# Editing a minibinder against a Gracilibacillus ATPase

The target was an AAA family ATPase from Gracilibacillus, or possibly one domain of it: MKLSVVIISGPCGVGKSTITKALVNNIEKTMLVEGDLLFHMISDQTMNWEQKLAITWQNILSVTNNALQSNLNVVIDYVVEDELDWFISQLTNENVEVYYIVLIANDEAIRDRIEKRGDIELLHRSSQLLQELSTKQANIPFLYDTTNKSITEIVQDLEKKMKHFRYKTME

The starting design was a 69-residue minibinder: SIIKEIEELIEATKKSKNPDAAKYIAQLEEELAAARAGGSEAESRKFLKNLTGQQQHDSEYRRRIEELQ

The predicted pose of the binder on its target:
């Protein structure tokens, strides 16, 4: 049986965790890896964000390899910047299909969600991350626009189009 | 300009729900002073990436706690 790893990226405010949780409910024998929770487990007050990010990616990798050894599919909910090729190269299971989805939405929808949450300080970072993720050449084939779609519509659409998000060979 | 970006982030952080907002404001004011004194733009941008990255994770953790309540 061929196992899968689904990596779901996107800027803050895009609704990534809600979409991811709904998607996982439809996949048998799956471990959900929430990068933000792994990041938060690092309680050290002296490390900066970059140091915690590096540890978080190592932990995502370890948990993923563990899940695959236990014959579990994996869904990863975390922002991917430059880590994707490294991460895939470190997977120990050679019989794994990797899918990569970059959730985007129009800037106005994202800003509205951030403002309603009271996280005004994130507006600039979220807008910048949206632009970076949506314009990165390597990401372009994997973009999914969530604008004006319900969670149910998005999940049904992603399941239908899953082959479109298959990441190319890991060589 | 980097100075204007830091100033805008200070004002936005003053409006934040983050319990640690005062800590971030103090760090931003320190960086603003360094930037005004002729500090490196590259170092200031690295500082902002680290600070806003932490703010982002603070926000996601608050959402997780709210979901559990």
């Amino acid at each position: 049986m061929k196992l899968s790893v689904v990596i779901i990226s996107g800027p803050c405010g895009v609704g990534k965790s809600t979409i991811t949780k709904a998607l996982v409910n439809n996949i048998e024998k799956t471990m959900l890896v929430e990068g933000d929770l792994l990041f938060h487990m690092i309680s050290d007050q002296t490390m900066n964000w970059e140091q915690k990010l590096a540890i978080t990616w190592q932990n995502i990798l370890s948990v993923t390899n563990n899940a695959l050894q236990s014959n579990l599919n994996v869904v990863i909910d975390y922002v991917v910047e430059d880590e994707l090729d490294w991460f895939i190269s470190q997977l120990t299971n050679e019989n794994v299909e990797v899918y990569y989805i970059v959730l985007i939405a129009n800037d106005e929808a994202i800003r509205d969600r951030i403002e309603k949450r009271g996280d005004i300080e994130l507006l600039h970072r979220s807008s910048q991350l949206l632009q970076e993720l949506s314009t990165k050449q390597a990401n372009i084939p994997f973009l999914y626009d969530t604008t004006n779609k319900s969670i149910t519509e998005i999940v049904q659409d992603l399941e239908k189009k899953m082959k479109h998000f298959r990441y190319k060979t890991m060589e | 300009s980097i100075i204007k970006e830091i100033e805008e982030l200070i004002e936005a952080t003053k409006k934040s729900k983050n319990p640690d907002a005062a800590k971030y404001i103090a760090q931003l004011e320190e960086e603003l002073a360094a930037a005004r004194a002729g500090g490196s733009e590259a170092e200031s941008r690295k500082f902002l990436k680290n600070l806003t990255g932490q703010q982002q994770h603070d926000s996601e953790y608050r959402r997780r706690i709210e979901e559990l309540q």

The target's site was largely helical, combining hydrophobic side chains (L37, F39, W49, I120, L122) with charged ones (K21, D36, R117, E121, R125) and loop residues such as C12 and D119. The binder met it with helix 3, part of helix 1 and the loop after helix 1.

All structures and binding changes here came from computational prediction, not measurement. Each round edited the binder and compared it with the baseline, the best design up to that point.

## Round 1: K17N and R62E

Relative to the baseline, K17N and R62E weakened the predicted association. Loop residue K17 had made a backbone hydrogen bond with target G118, which asparagine only grazed. In helix 3, R62 had formed a salt bridge with target D119, while glutamate found no steady partner. Either loss could have mattered, and both edits were dropped.

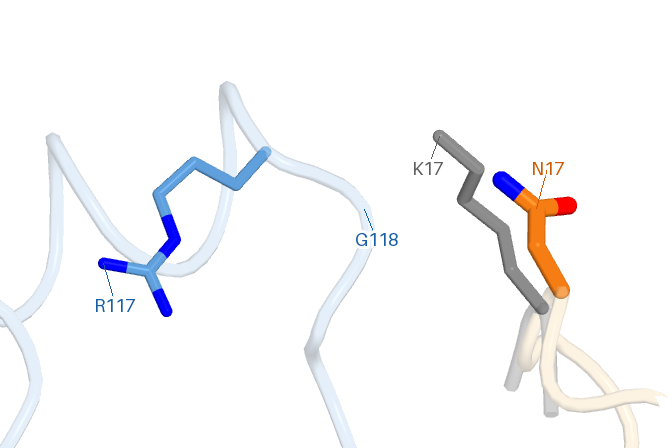
K17N near target R117 and G118, with the old side chain gray, the new one orange and target residues blue. Here and below, any dashes link polar atoms that lie close in one sampled model; some don't hold up in repeat predictions, and the text doesn't count them.

## Round 2: Q55P and E67K

Q55P and E67K, both in helix 3, made predicted binding much weaker. Q55 had rested against target E121, and E67 had paired with target K21. The variant could not be placed reliably, so its contacts were unknown. Proline can disrupt a helix, and lysine might repel K21.

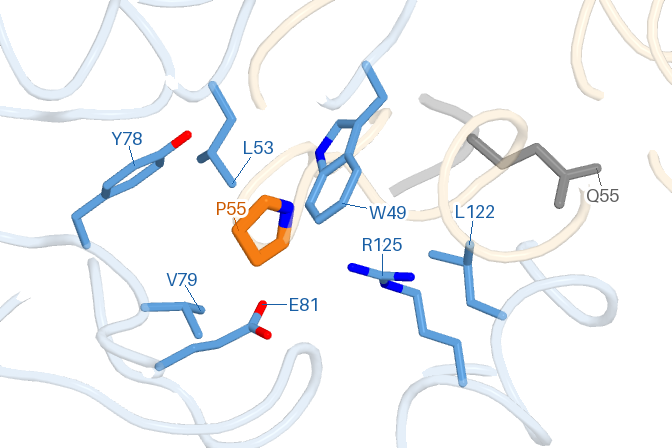
Q55P, laid onto the earlier design's pose, near target W49, Y78, L122 and R125.

## Round 3: Q55V and Q56K

For predicted binding, Q55V with Q56K was harmful. Valine kept the contact with target E121. Lysine still touched target C12 but exchanged glutamine's packing and hydrogen bond with target R125 for a salt bridge to target D36. Binder L9 and A12 also lost contacts, and the new ion pair apparently did not compensate.

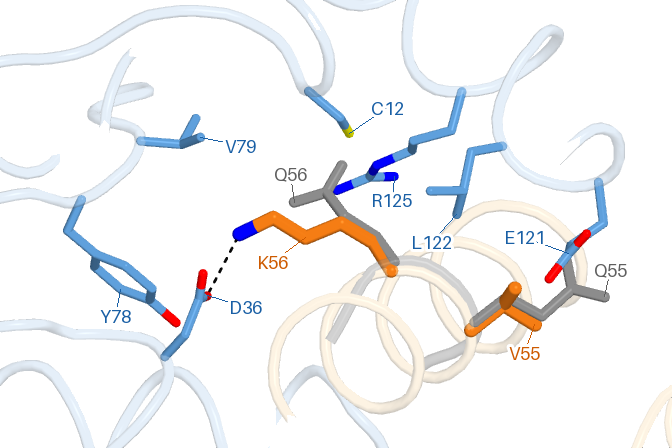
Q56K and Q55V near target C12, D36, E121 and R125.

## Round 4: Q56M

Q56M came out ahead of the baseline in predicted binding. Methionine kept the packing against target C12 and gave up the contacts with target R125, while binder Q54 gained a hydrogen bond to target K52. A flexible, nonpolar side chain probably suited the space beside the cysteine better than a polar one. The edit joined the baseline.

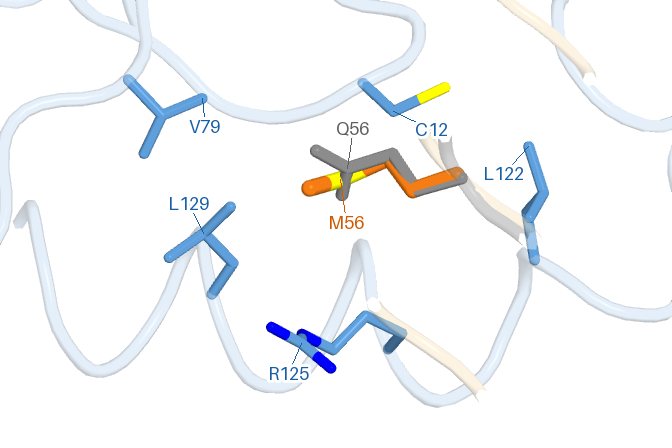
Q56M among target C12, V79, L122, R125 and L129.

## Round 5: N50D and H57R

N50D and H57R, in helix 3, sharply reduced predicted affinity. N50 had packed against target N48, W49 and E50 and hydrogen-bonded to the backbone there. Aspartate kept only the W49 packing and put negative charge beside E50, a plausible cost. Arginine retained histidine's contacts with target F39 and Y78 and made a salt bridge with target D36, but the pair was discarded.

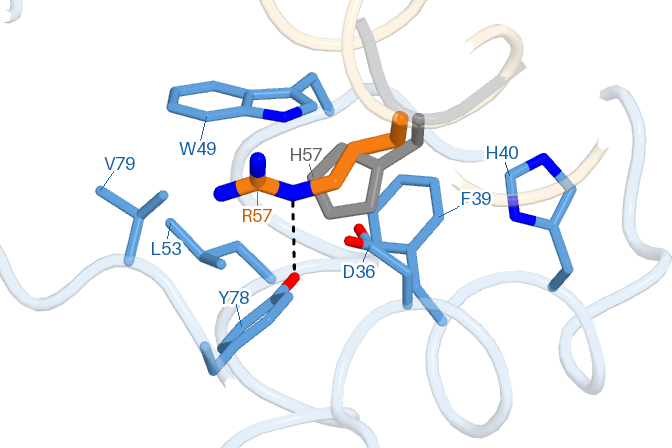
H57R near target D36, F39 and Y78.

## Round 6: H57Y and S59Y

H57Y and S59Y appeared to impair modelled binding. Y57 reached target W49 and L53 but lost histidine's hydrogen bonds to target D36 and Y78. Y59 replaced serine's hydrogen bonds to target R117 and D119 with broad packing that extended to target C12 and I114. The added bulk may have been awkward to accommodate.

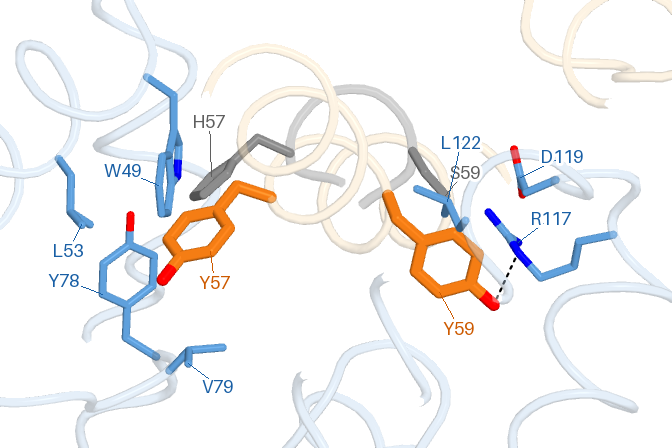
H57Y and S59Y near target W49, Y78, R117, D119 and L122.

## Round 7: A12D

Relative to the baseline, A12D left the predicted association about the same. This helix 1 position lay against target I120 and E121 with either side chain. A negative charge near E121 brought no evident penalty or benefit, so alanine stayed.

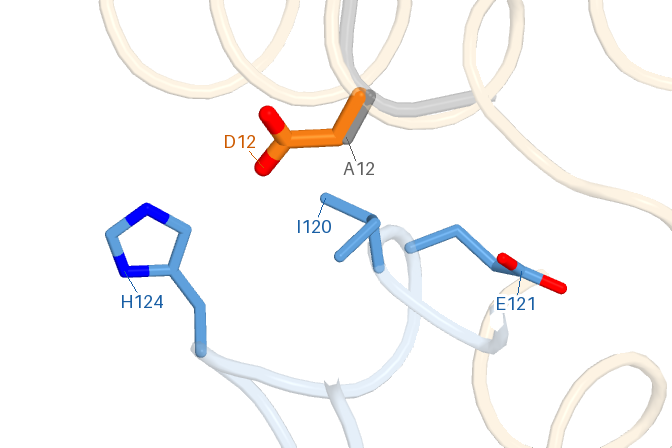
A12D beside target I120, E121 and H124.

## Round 8: L9H and H57L

L9H and H57L made predicted binding far weaker. In helix 1, histidine touched target E121 as leucine had. L57 still packed against target D36 and F39, but lost the hydrogen bond to D36 and all contact with target Y78. Binder K49 also lost its hold on target W49 and R125, suggesting a disturbance beyond the edited positions.

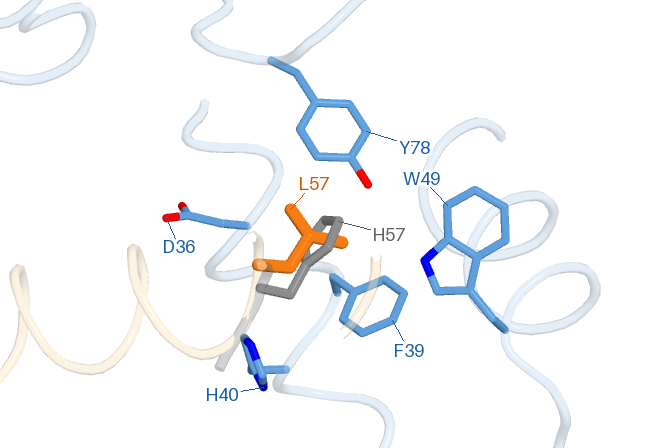
H57L near target D36, F39, H40 and Y78.

## Round 9: L48F and Q54H

L48F and Q54H, in helix 3, were detrimental to predicted binding. L48 had only brushed target R125, whereas phenylalanine packed against target H124. H54 kept the contact with target F39 and traded glutamine's hydrogen bond to target K52 for packing on W49 and K52 and a bond to W49's backbone. These contacts did not explain the decline.

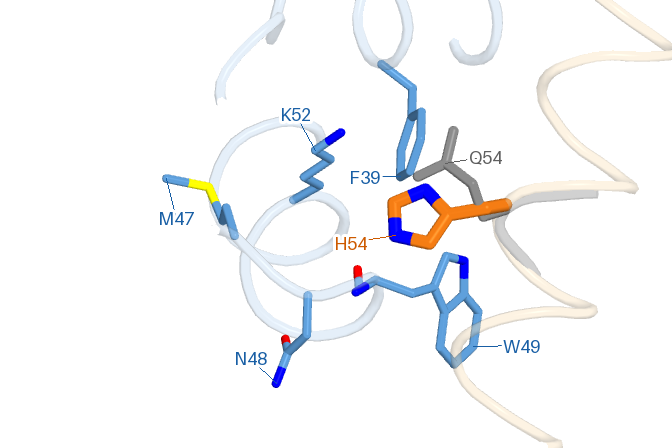
Q54H near target F39, W49 and K52.

## Round 10: E5L and S16G

With E5L and S16G, the design surpassed the baseline in predicted binding. In helix 1, leucine packed against target H124, which glutamate had hardly reached. In the loop, glycine gave up serine's hydrogen bond to target E121. Binder L9 and A12 also left E121, while binder K15 met target I120. Nonpolar packing or a more flexible loop may have helped, and both edits were carried forward.

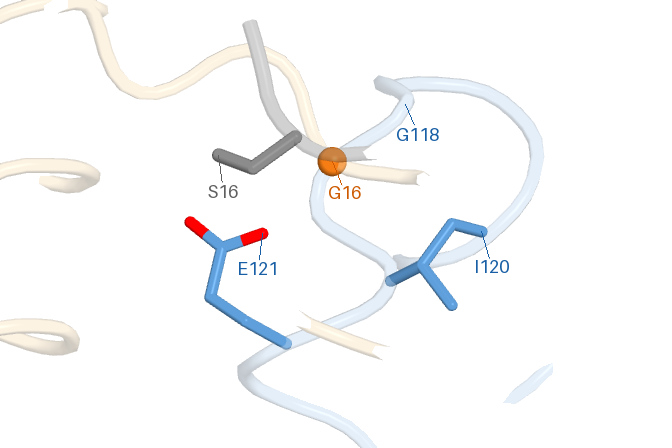
S16G near target G118, I120 and E121.

## Round 11: G16S and S59R

G16S and S59R greatly lowered predicted affinity. The restored serine touched target E121. Arginine replaced S59's hydrogen bonds with a salt bridge to target D119, while binder H57 lost its hydrogen bond to target D36. As in round 6, a large residue at 59 may have crowded the interface, though undoing the glycine could also have contributed.

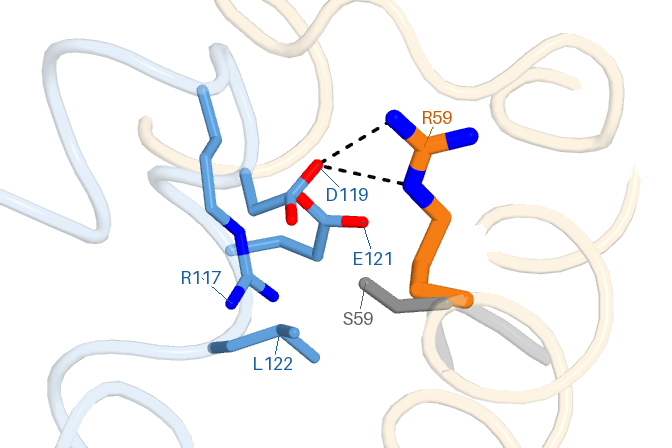
S59R near target R117, D119 and L122.

## Round 12: A12D

A12D, tried on the updated baseline, appeared to have no real effect on modelled binding. Alanine and aspartate each packed against target I120, suggesting a tolerant position. Alanine was retained.

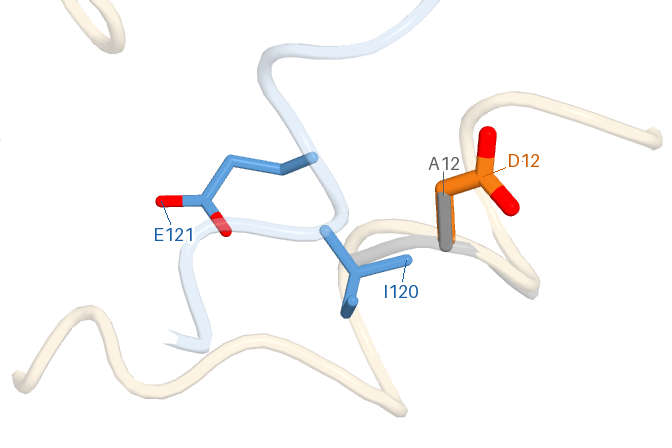
A12D beside target I120 and E121.

## Round 13: H57A and R63K

Relative to the baseline, H57A and R63K did not appreciably alter the predicted association. Alanine kept only the contact with target F39, shedding histidine's hydrogen bonds. K63 stayed against target R117 but lost arginine's hydrogen bond to target S17. Neither edit was kept. Unless they offset each other, those bonds were dispensable, so losing histidine's bonds was an unlikely full explanation for earlier setbacks.

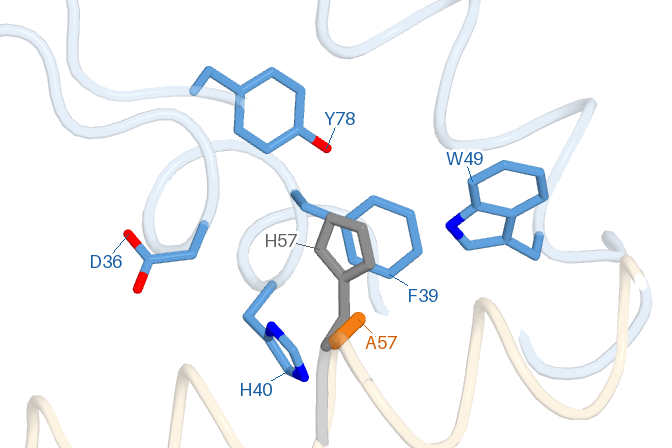
H57A near target D36, F39, H40 and Y78.

## Round 14: L9Q and S59A

L9Q and S59A made predicted binding stronger. L9 had by now been only skimming the target, and glutamine made a hydrogen bond to the backbone of target E121. Alanine gave up serine's bonds to target R117 and D119 but still packed against target L122. The new bond, a compact helix-favoring residue at 59, or both could explain the gain. Both edits entered the baseline.

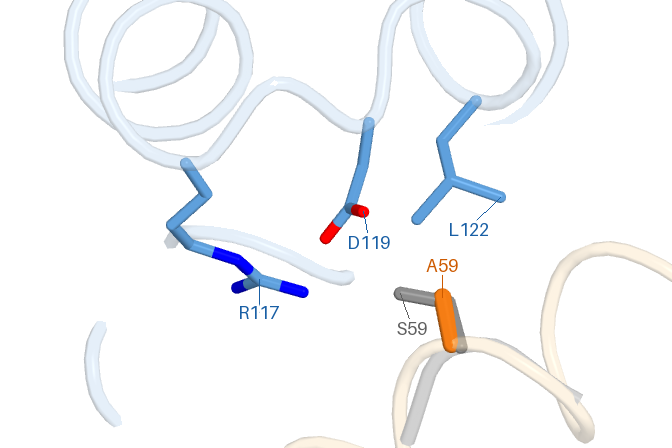
S59A near target R117, D119 and L122.

## Round 15: L5Y and Y61H

For predicted binding, L5Y with Y61H was inconsequential. Tyrosine packed against target H124, which L5 only grazed in this baseline. In helix 3, H61 gained a hydrogen bond to target H40 but lost tyrosine's contact with target L37, and binder E60 lost its salt bridge to target R117. Gains and losses may have cancelled, and the baseline stood.

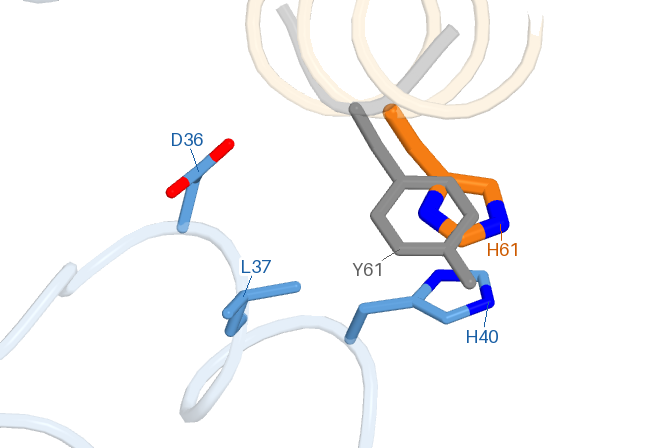
Y61H near target D36, L37 and H40.

## Round 16: Q9D and E67D

Q9D and E67D fell behind the baseline in predicted binding. D9 hydrogen-bonded to target H124 instead of the backbone of target E121. D67 scarcely reached target K21, glutamate's salt bridge partner. Both side chains were shorter, so reach may have mattered, even where charge was preserved.

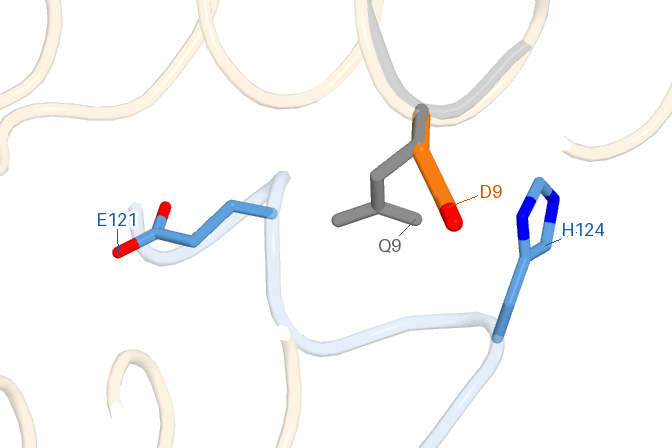
Q9D near target E121 and H124.

## Round 17: L5K and R64D

L5K and R64D reduced predicted affinity. Lysine made no lasting contact where leucine had lightly touched target H124. In helix 3, D64 still packed against target L37, but arginine's salt bridge to target E34 gave way to a negative charge near both E34 and D36. Repulsion from this acidic patch was a likely contributor.

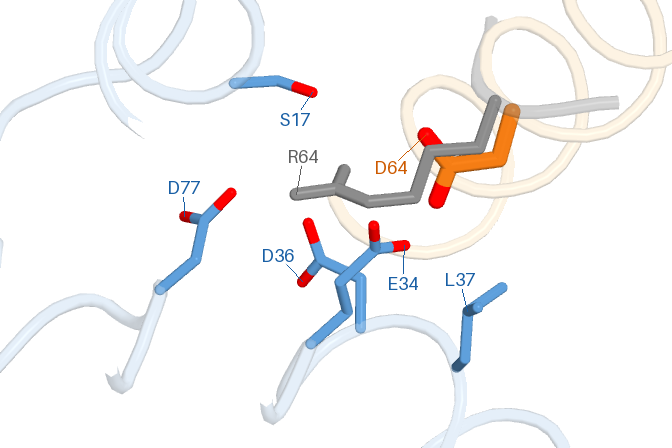
R64D near target E34, D36 and L37.

## Round 18: K15Q

K15Q appeared to leave modelled binding essentially unchanged. Both side chains lay against target I120 from helix 1, suggesting that this contact did not need a positive charge. Lysine stayed.

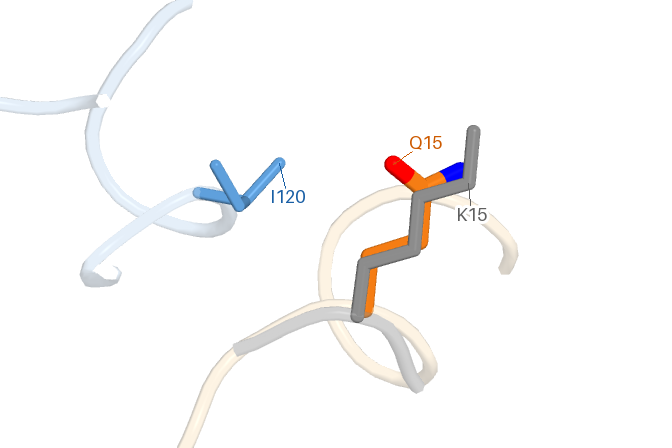
K15Q beside target I120.

## What this target wants

The best design came from round 14 and carried E5L, L9Q, S16G, Q56M and S59A. Its predicted binding was far better than the starting design's, with a confidently modelled interface.

Final sequence: SIIKLIEEQIEATKKGKNPDAAKYIAQLEEELAAARAGGSEAESRKFLKNLTGQQMHDAEYRRRIEELQ

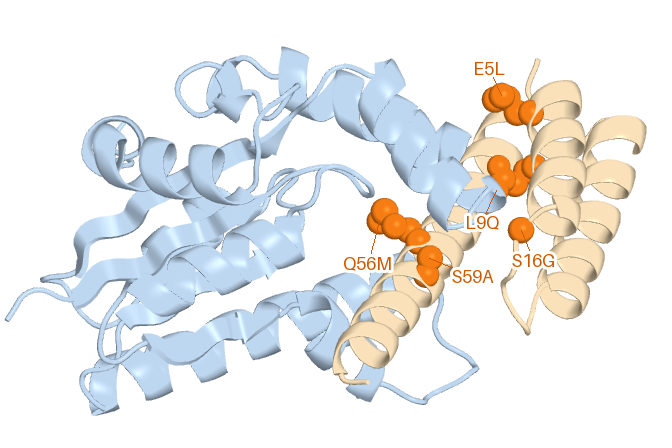
The final complex, with the target pale blue, the binder pale orange and side chains that differ from the start as orange spheres.

The predictions favored an interface carried by binder helix 3. Methionine at 56, against target C12, was the only improvement isolated by a single edit. A small residue at 59, against target L122, was also favored, though always tested alongside another edit. Binder K49, N50, T52 and Q54 held the surface formed by target F39, W49 and R125, with neutral N50 bonding to the target's backbone.

The favored design also matched charges with long side chains: binder E60 to target R117, R62 to target D119, R64 to target E34 and E67 to target K21. Away from helix 3, the predictions favored leucine at 5 together with glycine at 16, and glutamine at 9 reaching the backbone of target E121. Binder positions 12 and 15 tolerated the substitutions tried.

The predictions argued against proline within helix 3, bulky replacements at 57 or 59, a shorter acid at 67, and like charges facing target K21, E34, E50 or D119. These warnings all came from paired edits, so individual blame remained uncertain. Extra packing or a new salt bridge was no guarantee of better predicted binding.